The surface that this binder covered on its target, protein D3-like from the whitefly Bemisia tabaci, consisted mostly of loops, with aromatic side chains lying between charged patches. The binder was a 66-residue miniprotein that met this surface with two helices. Every structure and outcome below was computed, and nothing was measured in a laboratory.

Target sequence: MTCSKCLFLFGLWALFSHVTGQTGHATTEDDALLVYTPHPNLQNSLREHLIIPDLLKIGPEYVLDLNYGNKSVSFGNKFTPEELENEPTSLHWTCREDAFHTLIVVGLDAPAQKNHTDREWKHWIVGNIPANNITAGETIVPYQGVGFSFENGPHRMVFMVYEQPWQNTIDFSEKILAESPIRPRFDTRKFADKYSIGDPIAANFLICETNWPAPTKLTL

Starting binder: MTYEEKMNELRDEFYREAYRAKMEVKKEFPGLSFKERREIYYESYIEIKAEYEELEEELRRENERQ

A model of the two together, with the target as the first chain:
Amino acid sequence: MTCSKCLFLFGLWALFSHVTGQTGHATTEDDALLVYTPHPNLQNSLREHLIIPDLLKIGPEYVLDLNYGNKSVSFGNKFTPEELENEPTSLHWTCREDAFHTLIVVGLDAPAQKNHTDREWKHWIVGNIPANNITAGETIVPYQGVGFSFENGPHRMVFMVYEQPWQNTIDFSEKILAESPIRPRFDTRKFADKYSIGDPIAANFLICETNWPAPTKLTL
Amino acid sequence: MTYEEKMNELRDEFYREAYRAKMEVKKEFPGLSFKERREIYYESYIEIKAEYEELEEELRRENERQ
Repeated sequence: MTCSKCLFLFGLWALFSHVTGQTGHATTEDDALLVYTPHPNLQNSLREHLIIPDLLKIGPEYVLDLNYGNKSVSFGNKFTPEELENEPTSLHWTCREDAFHTLIVVGLDAPAQKNHTDREWKHWIVGNIPANNITAGETIVPYQGVGFSFENGPHRMVFMVYEQPWQNTIDFSEKILAESPIRPRFDTRKFADKYSIGDPIAANFLICETNWPAPTKLTL
Repeated sequence: MTYEEKMNELRDEFYREAYRAKMEVKKEFPGLSFKERREIYYESYIEIKAEYEELEEELRRENERQ
């Protein structure tokens, strides 16, 4: 199979110097890297909520479908800390049946949107997920909802699914810290580069609104 | 270690203790509502936070001496 037009149009290895964009890295010449089209509605919402550029350079091709009970996550809809106390009850994404995936969930507004010194906050990381079966995955960072700190305002919580390379499992070194994870100042891109998982294939996000009572009420 | 690294370690320890306190409330009071557990957790949180704010201030004063 030597179609030079197909090779040129899709930016194969020999032509990478002239093709740019938000792509994963080329794996082999047999698996020519194709530039995908971001999901247009998700891409627009990610820009509107400044997740592009705060977390991502470009949105993924697919929407991550997820629910907390009967409530769907949908491009920045509002949730309460109570609704987020426990893990989502369902997650689904477009995937290859023979692939393994990594789910990364981060907060961008920790402790708050105006003062995000703890960005990115690790809320949840699950690796080695076969297809869509998250319960068969390996928990690297256990789920933590929003509301452990008492900072008010909107908190963006972003869910990202990555396809693992070569249909292989990964030995995540971070799993030894699962009992007492360090959650602040995560670097999702550095983590993705470390394990060669590329850009996310699916994403979604919500906004958790917090309005905590004042910690002290003095009657002078 | 640098001042910023020491400060980050204090904050990491604060967050770990706060998380542990939250999980202790959830474990000891499984029959309470979210709001009720939050109120109990809040009392622990403000005590832990006050302790770590004192440690941070002490570290800040030490750093100002260069």

On the binder's first helix, D12 paired with target R185, and Y15 lay against target D118, W121 and F148. On the second, F34 and R37 met the patch around target E85, while Y41, Y42 and Y45 lined the target's F148 to F150 loop. This design was the current lead at the outset.

## Variant 1: positions 16 and 37

With R16->L + R37->F introduced, the predicted verdict for binding was impairment. L16 still rested against target S180, but F37 found no steady partner where arginine had formed a salt bridge with target E85. The binder shifted, and its K26 lost a hydrogen bond to target N86. The missing charge pair was the likelier cause.

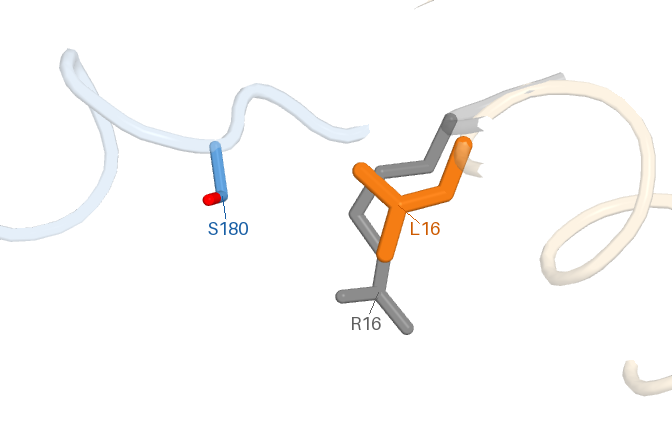
R16->L beside target S180, with the old side chain in gray, the new one in orange and the target in blue. The close-ups each come from a single predicted structure, whose polar contacts are dashed; the text counts only contacts that most of the models share.

## Variant 2: positions 19 and 42

Honestly, Y19->R + Y42->W looked like a large step backward in the prediction. R19 stayed against target Q144. Y42 had touched target F150 and hydrogen-bonded to the P215 backbone, whereas the bulkier tryptophan, which has no hydroxyl, met F148 and P213. Binder Y41 also lost contacts, suggesting a disturbance along the second helix.

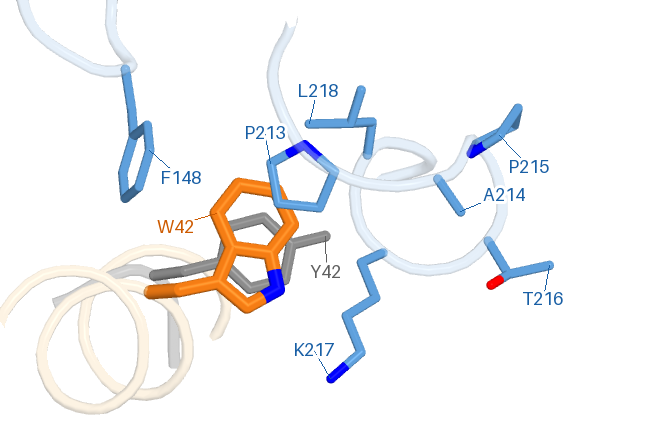
Y42->W with target F148 and the stretch from P213 to L218.

## Variant 3: positions 12 and 16

Here is what D12->W + R16->D did to this binder: it sharply lowered predicted affinity. W12 lay against target P184 and R185 but could not reproduce aspartate's salt bridge to R185. D16 hydrogen-bonded to target S180, and binder R11 paired with target D118, yet these gains apparently did not compensate.

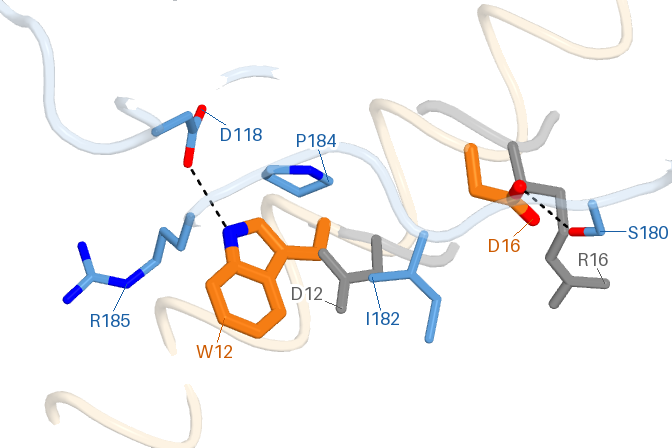
D12->W + R16->D near target S180, P184 and R185.

## Variant 4: positions 34 and 41

Once F34->H + Y41->M went in, the computed verdict was weaker binding. F34 had covered target P81, E82 and E85, but the more polar histidine held no lasting contact. M41 touched target F148 without tyrosine's hydrogen bond to its backbone. The binder moved, and its R37 parted from target E85. Either replacement could have been responsible.

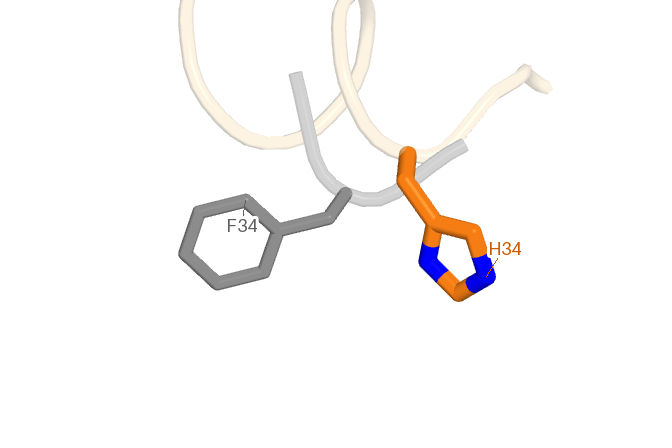
F34->H, with the old binder laid onto the new pose and no target residue near enough to draw.

## Variant 5: positions 19 and 26

The Y19->F + K26->E variant looked like a step backward in the model. Lacking the hydroxyl, F19 only grazed target Q144 and R183. K26 had hydrogen-bonded to target N86, whereas glutamate put a negative charge beside target E85, so repulsion plausibly contributed.

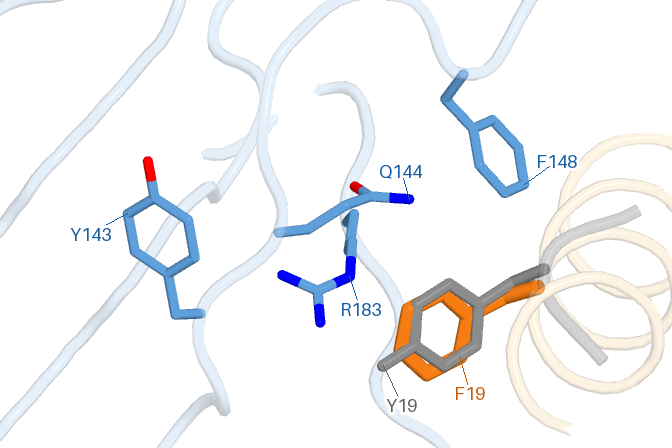
Y19->F among target Y143, Q144, F148 and R183.

## Variant 6: positions 42 and 45

The effect of Y42->A + Y45->K was a steep fall in predicted affinity. Alanine gave up tyrosine's contacts with target F150 and P215, and K45 left target S149 and F150 for F148, bonding to its backbone. The binder slid, probably because removing both rings took away much of the surface supporting that loop.

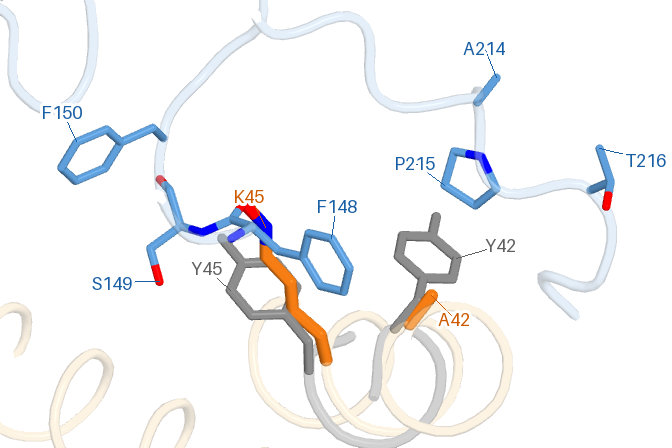
Y42->A + Y45->K with target F148 to F150 and A214 to T216.

## Variant 7: positions 22 and 45

With K22->M + Y45->G in place, binding was predicted to suffer. M22 did not keep lysine's contact with target F148, and G45 had no side chain to lay against target S149 and F150. The binder settled differently, its Y41 losing the bond to the target F148 backbone. Glycine also tends to destabilize helices, which may have added to the cost.

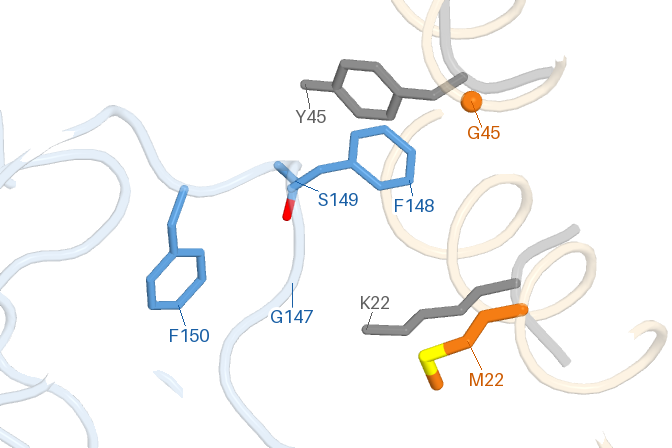
K22->M + Y45->G beside target G147 to F150.

## Variant 8: positions 15 and 42

Frankly, Y15->K + Y42->S looked like a major setback in the prediction. K15 turned a hydrogen bond with target D118 into a salt bridge, but lost target F148 and sat near the positive charge of target R185. The small S42 reached neither F150 nor P215 on the target, and the pose changed. A new charge pair seemed a poor trade for the aromatic rings.

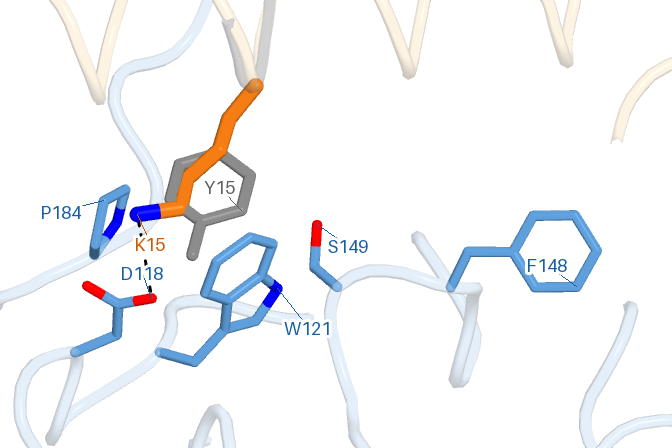
Y15->K among target D118, W121, F148, S149 and P184.

## Variant 9: positions 12 and 41

Here is what D12->M + Y41->L did: it greatly reduced expected affinity. The binder could not be placed reliably, so its new contacts were unknown. Chemically, methionine could not supply the salt bridge to target R185, nor leucine the side-chain hydrogen bond to the target F148 backbone.

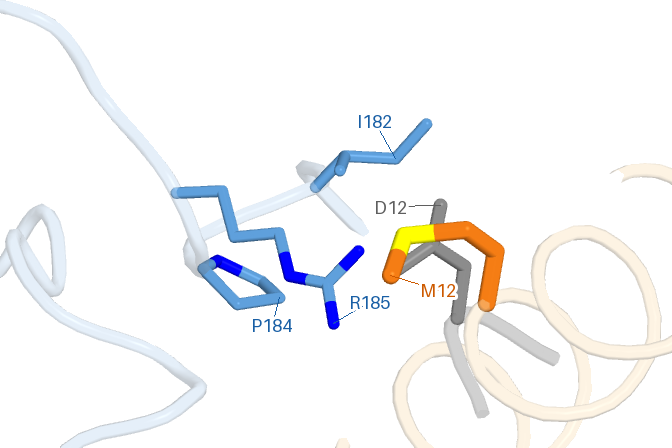
D12->M near target I182, P184 and R185.

## Variant 10: positions 34 and 37

When F34->L + R37->K was introduced, the predicted verdict was severe impairment. Both replacements were conservative, yet the complex became too uncertain for contacts to explain the result. Perhaps the patch around target E85 needed phenylalanine's flat ring or arginine's reach, beyond mere hydrophobicity and charge.

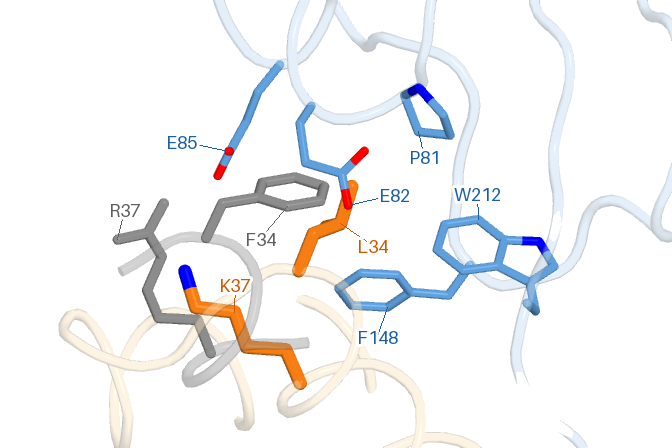
F34->L + R37->K with target P81, E82, E85, F148 and W212.

## Variant 11: positions 12 and 41

The D12->Y + Y41->W variant looked like a long step backward in the model, and gave no trustworthy placement. As in variant 9, the acid facing target R185 and the hydroxyl facing target F148 disappeared together. Large aromatics did not make up for them, though the two effects could not be separated.

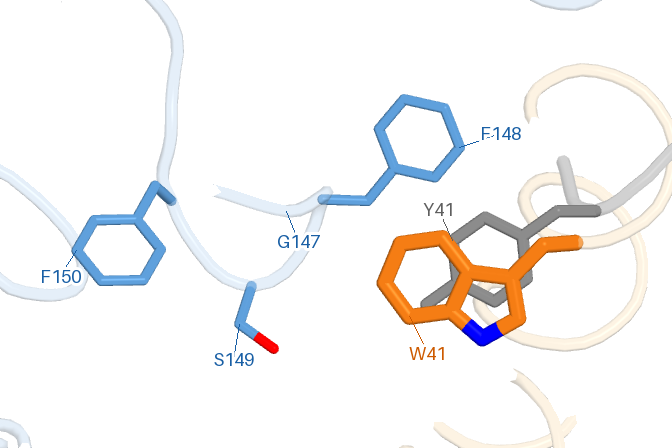
Y41->W beside target G147 to F150.

## Variant 12: positions 12 and 45

What D12->L + Y45->R did was cut predicted affinity heavily. It removed the charge paired with target R185 and the ring lying on target S149 and F150, leaving no dependable structure to inspect. Every variant lacking binder D12 had fared far worse, although each carried a second replacement.

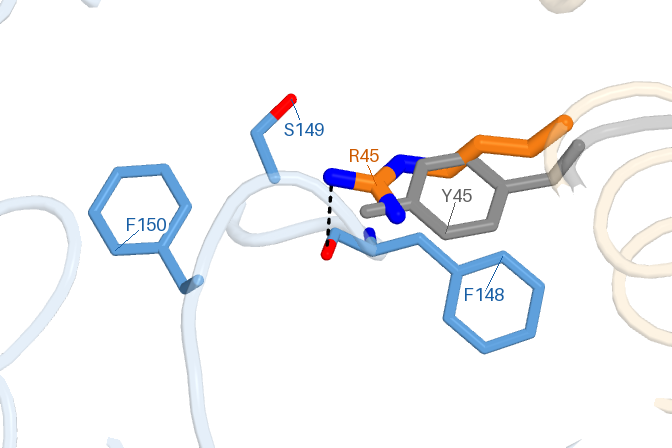
Y45->R beside target F148, S149 and F150.

## Variant 13: positions 19 and 38

With Y19->H + R38->M introduced, the predicted verdict for binding was improvement. H19 kept tyrosine's contact with target Q144 and added a hydrogen bond to it. M38 stayed on target W212 and exchanged F150 for F148, a suitable setting for a flexible, nonpolar side chain. Binder Y42 and Y45 also met target F148, although Y41 lost its bond to that backbone. Neither replacement could be credited alone, and both were carried forward in the current lead.

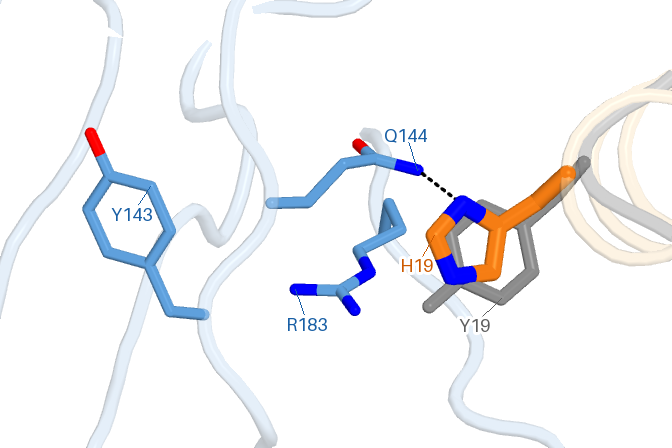
Y19->H with target Y143, Q144 and R183.

## Variant 14: positions 16 and 38

Honestly, R16->L + M38->V looked like a wash in the prediction. L16 still touched target S180, without arginine's hydrogen bond. V38 kept target W212 and switched from F148 to F150, as did binder Y41 and Y42. The loop seemed to accept either arrangement, and the tolerance of L16 supported blaming position 37 in variant 1. The current lead stayed as it was.

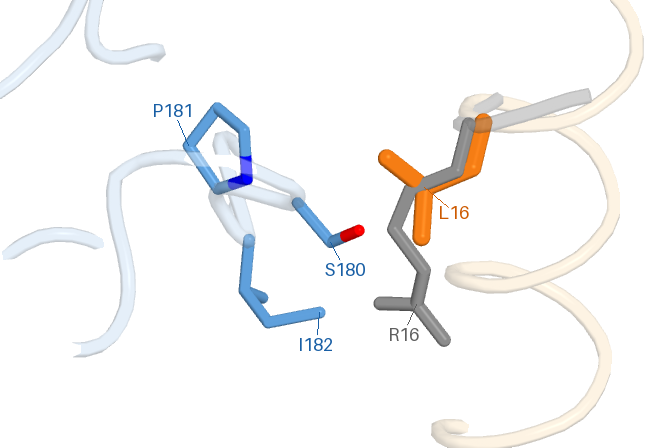
R16->L beside target S180, P181 and I182.

## Variant 15: positions 14 and 45

Here is what F14->M + Y45->F did: it left predicted affinity about the same, and was not kept. F14 had only brushed target S149, so little was lost when methionine found no partner. F45 lay against target F148 as tyrosine had, suggesting that the ring was enough in this design.

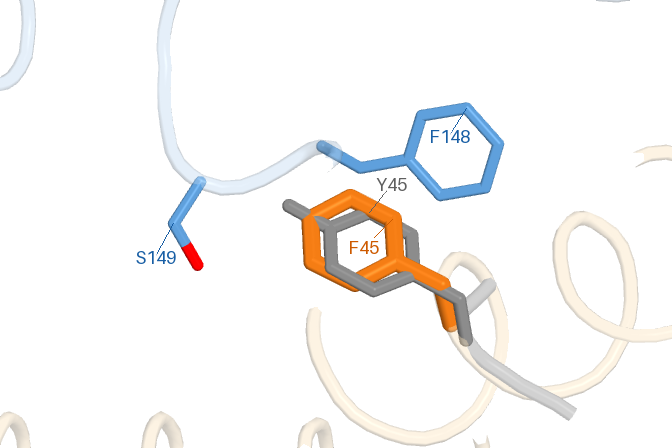
Y45->F next to target F148 and S149.

## Variant 16: positions 47 and 49

Once E47->K + K49->L went in, the computed verdict was stronger binding. Neither of these second-helix positions had held a steady target contact, and K47 still had none. L49, however, settled against target K217 and L218. Binder Y45 gained a hydrogen bond to the target T216 backbone, while Y42 gained contact with target A214 and a bond to the P215 backbone. Leucine probably helped by extending the nonpolar interface, though a contribution from K47 could not be excluded. Both replacements joined the current lead.

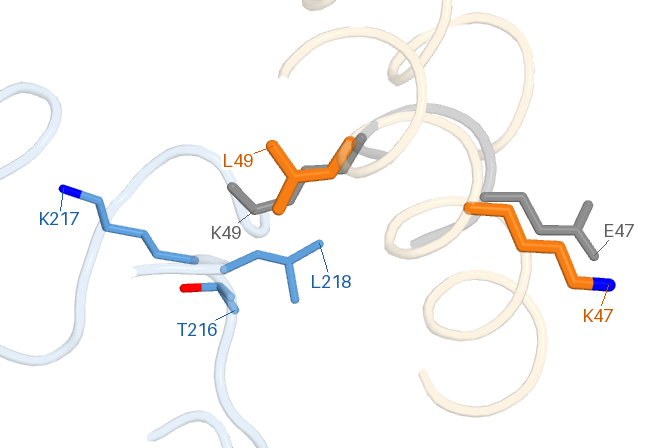
E47->K + K49->L with target T216, K217 and L218.

## Variant 17: positions 11 and 45

The R11->K + Y45->V variant looked like a step backward in the model. Where R11 had lacked a steady partner, K11 formed a salt bridge with target D118 and touched L220. V45 kept target F148 but lost T216, and binder Y42 lost its bond to the target P215 backbone. These losses apparently outweighed the new charge pair.

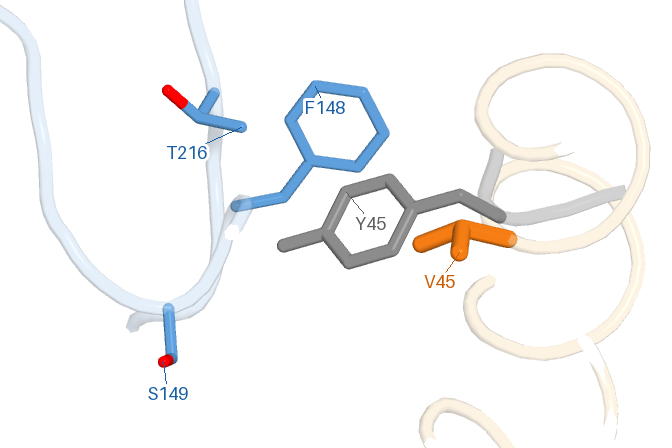
Y45->V near target F148, S149 and T216.

## The resulting design

The best design was variant 16, carrying Y19->H + R38->M + E47->K + K49->L. It was predicted to bind far better than the start, with a confidently modelled interface.

Final binder: MTYEEKMNELRDEFYREAHRAKMEVKKEFPGLSFKERMEIYYESYIKILAEYEELEEELRRENERQ

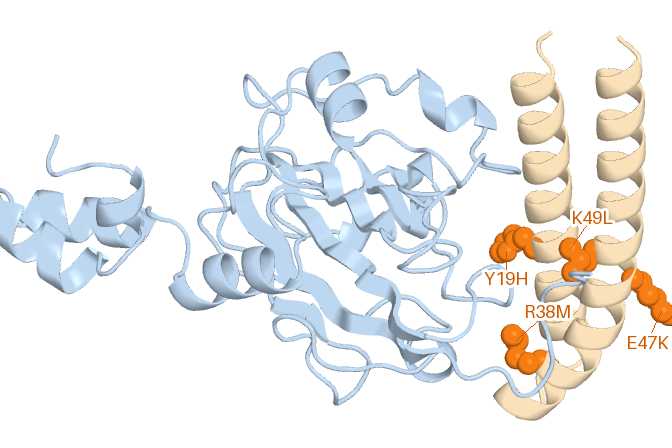
The whole final complex, with the target in pale blue, the binder in pale orange and the side chains that differ from the start as orange spheres.

## What this target wanted

Because replacements came in pairs, preferences at single positions remained inferences. On the binder's first helix, the predictions favored an acid at 12 for target R185, tyrosine at 15 for target D118 and W121, histidine at 19 for target Q144, and lysine at 26 for target E85 and N86.

On the second helix, they favored phenylalanine at 34 and arginine at 37 around target E85, and a nonpolar side chain at 38 against target W212. Tyrosines at 41 and 42 and an aromatic ring at 45 carried the contact with target F148. Leucine at 49 reached target K217 and L218, and in that setting the tyrosines at 42 and 45 both bonded to the target backbone.

Binder positions 14 and 16 tolerated some change. The predictions argued against removing the salt bridges to target R185 and E85, placing an acid beside E85, or exchanging the central tyrosines for small, aliphatic, charged or bulkier side chains.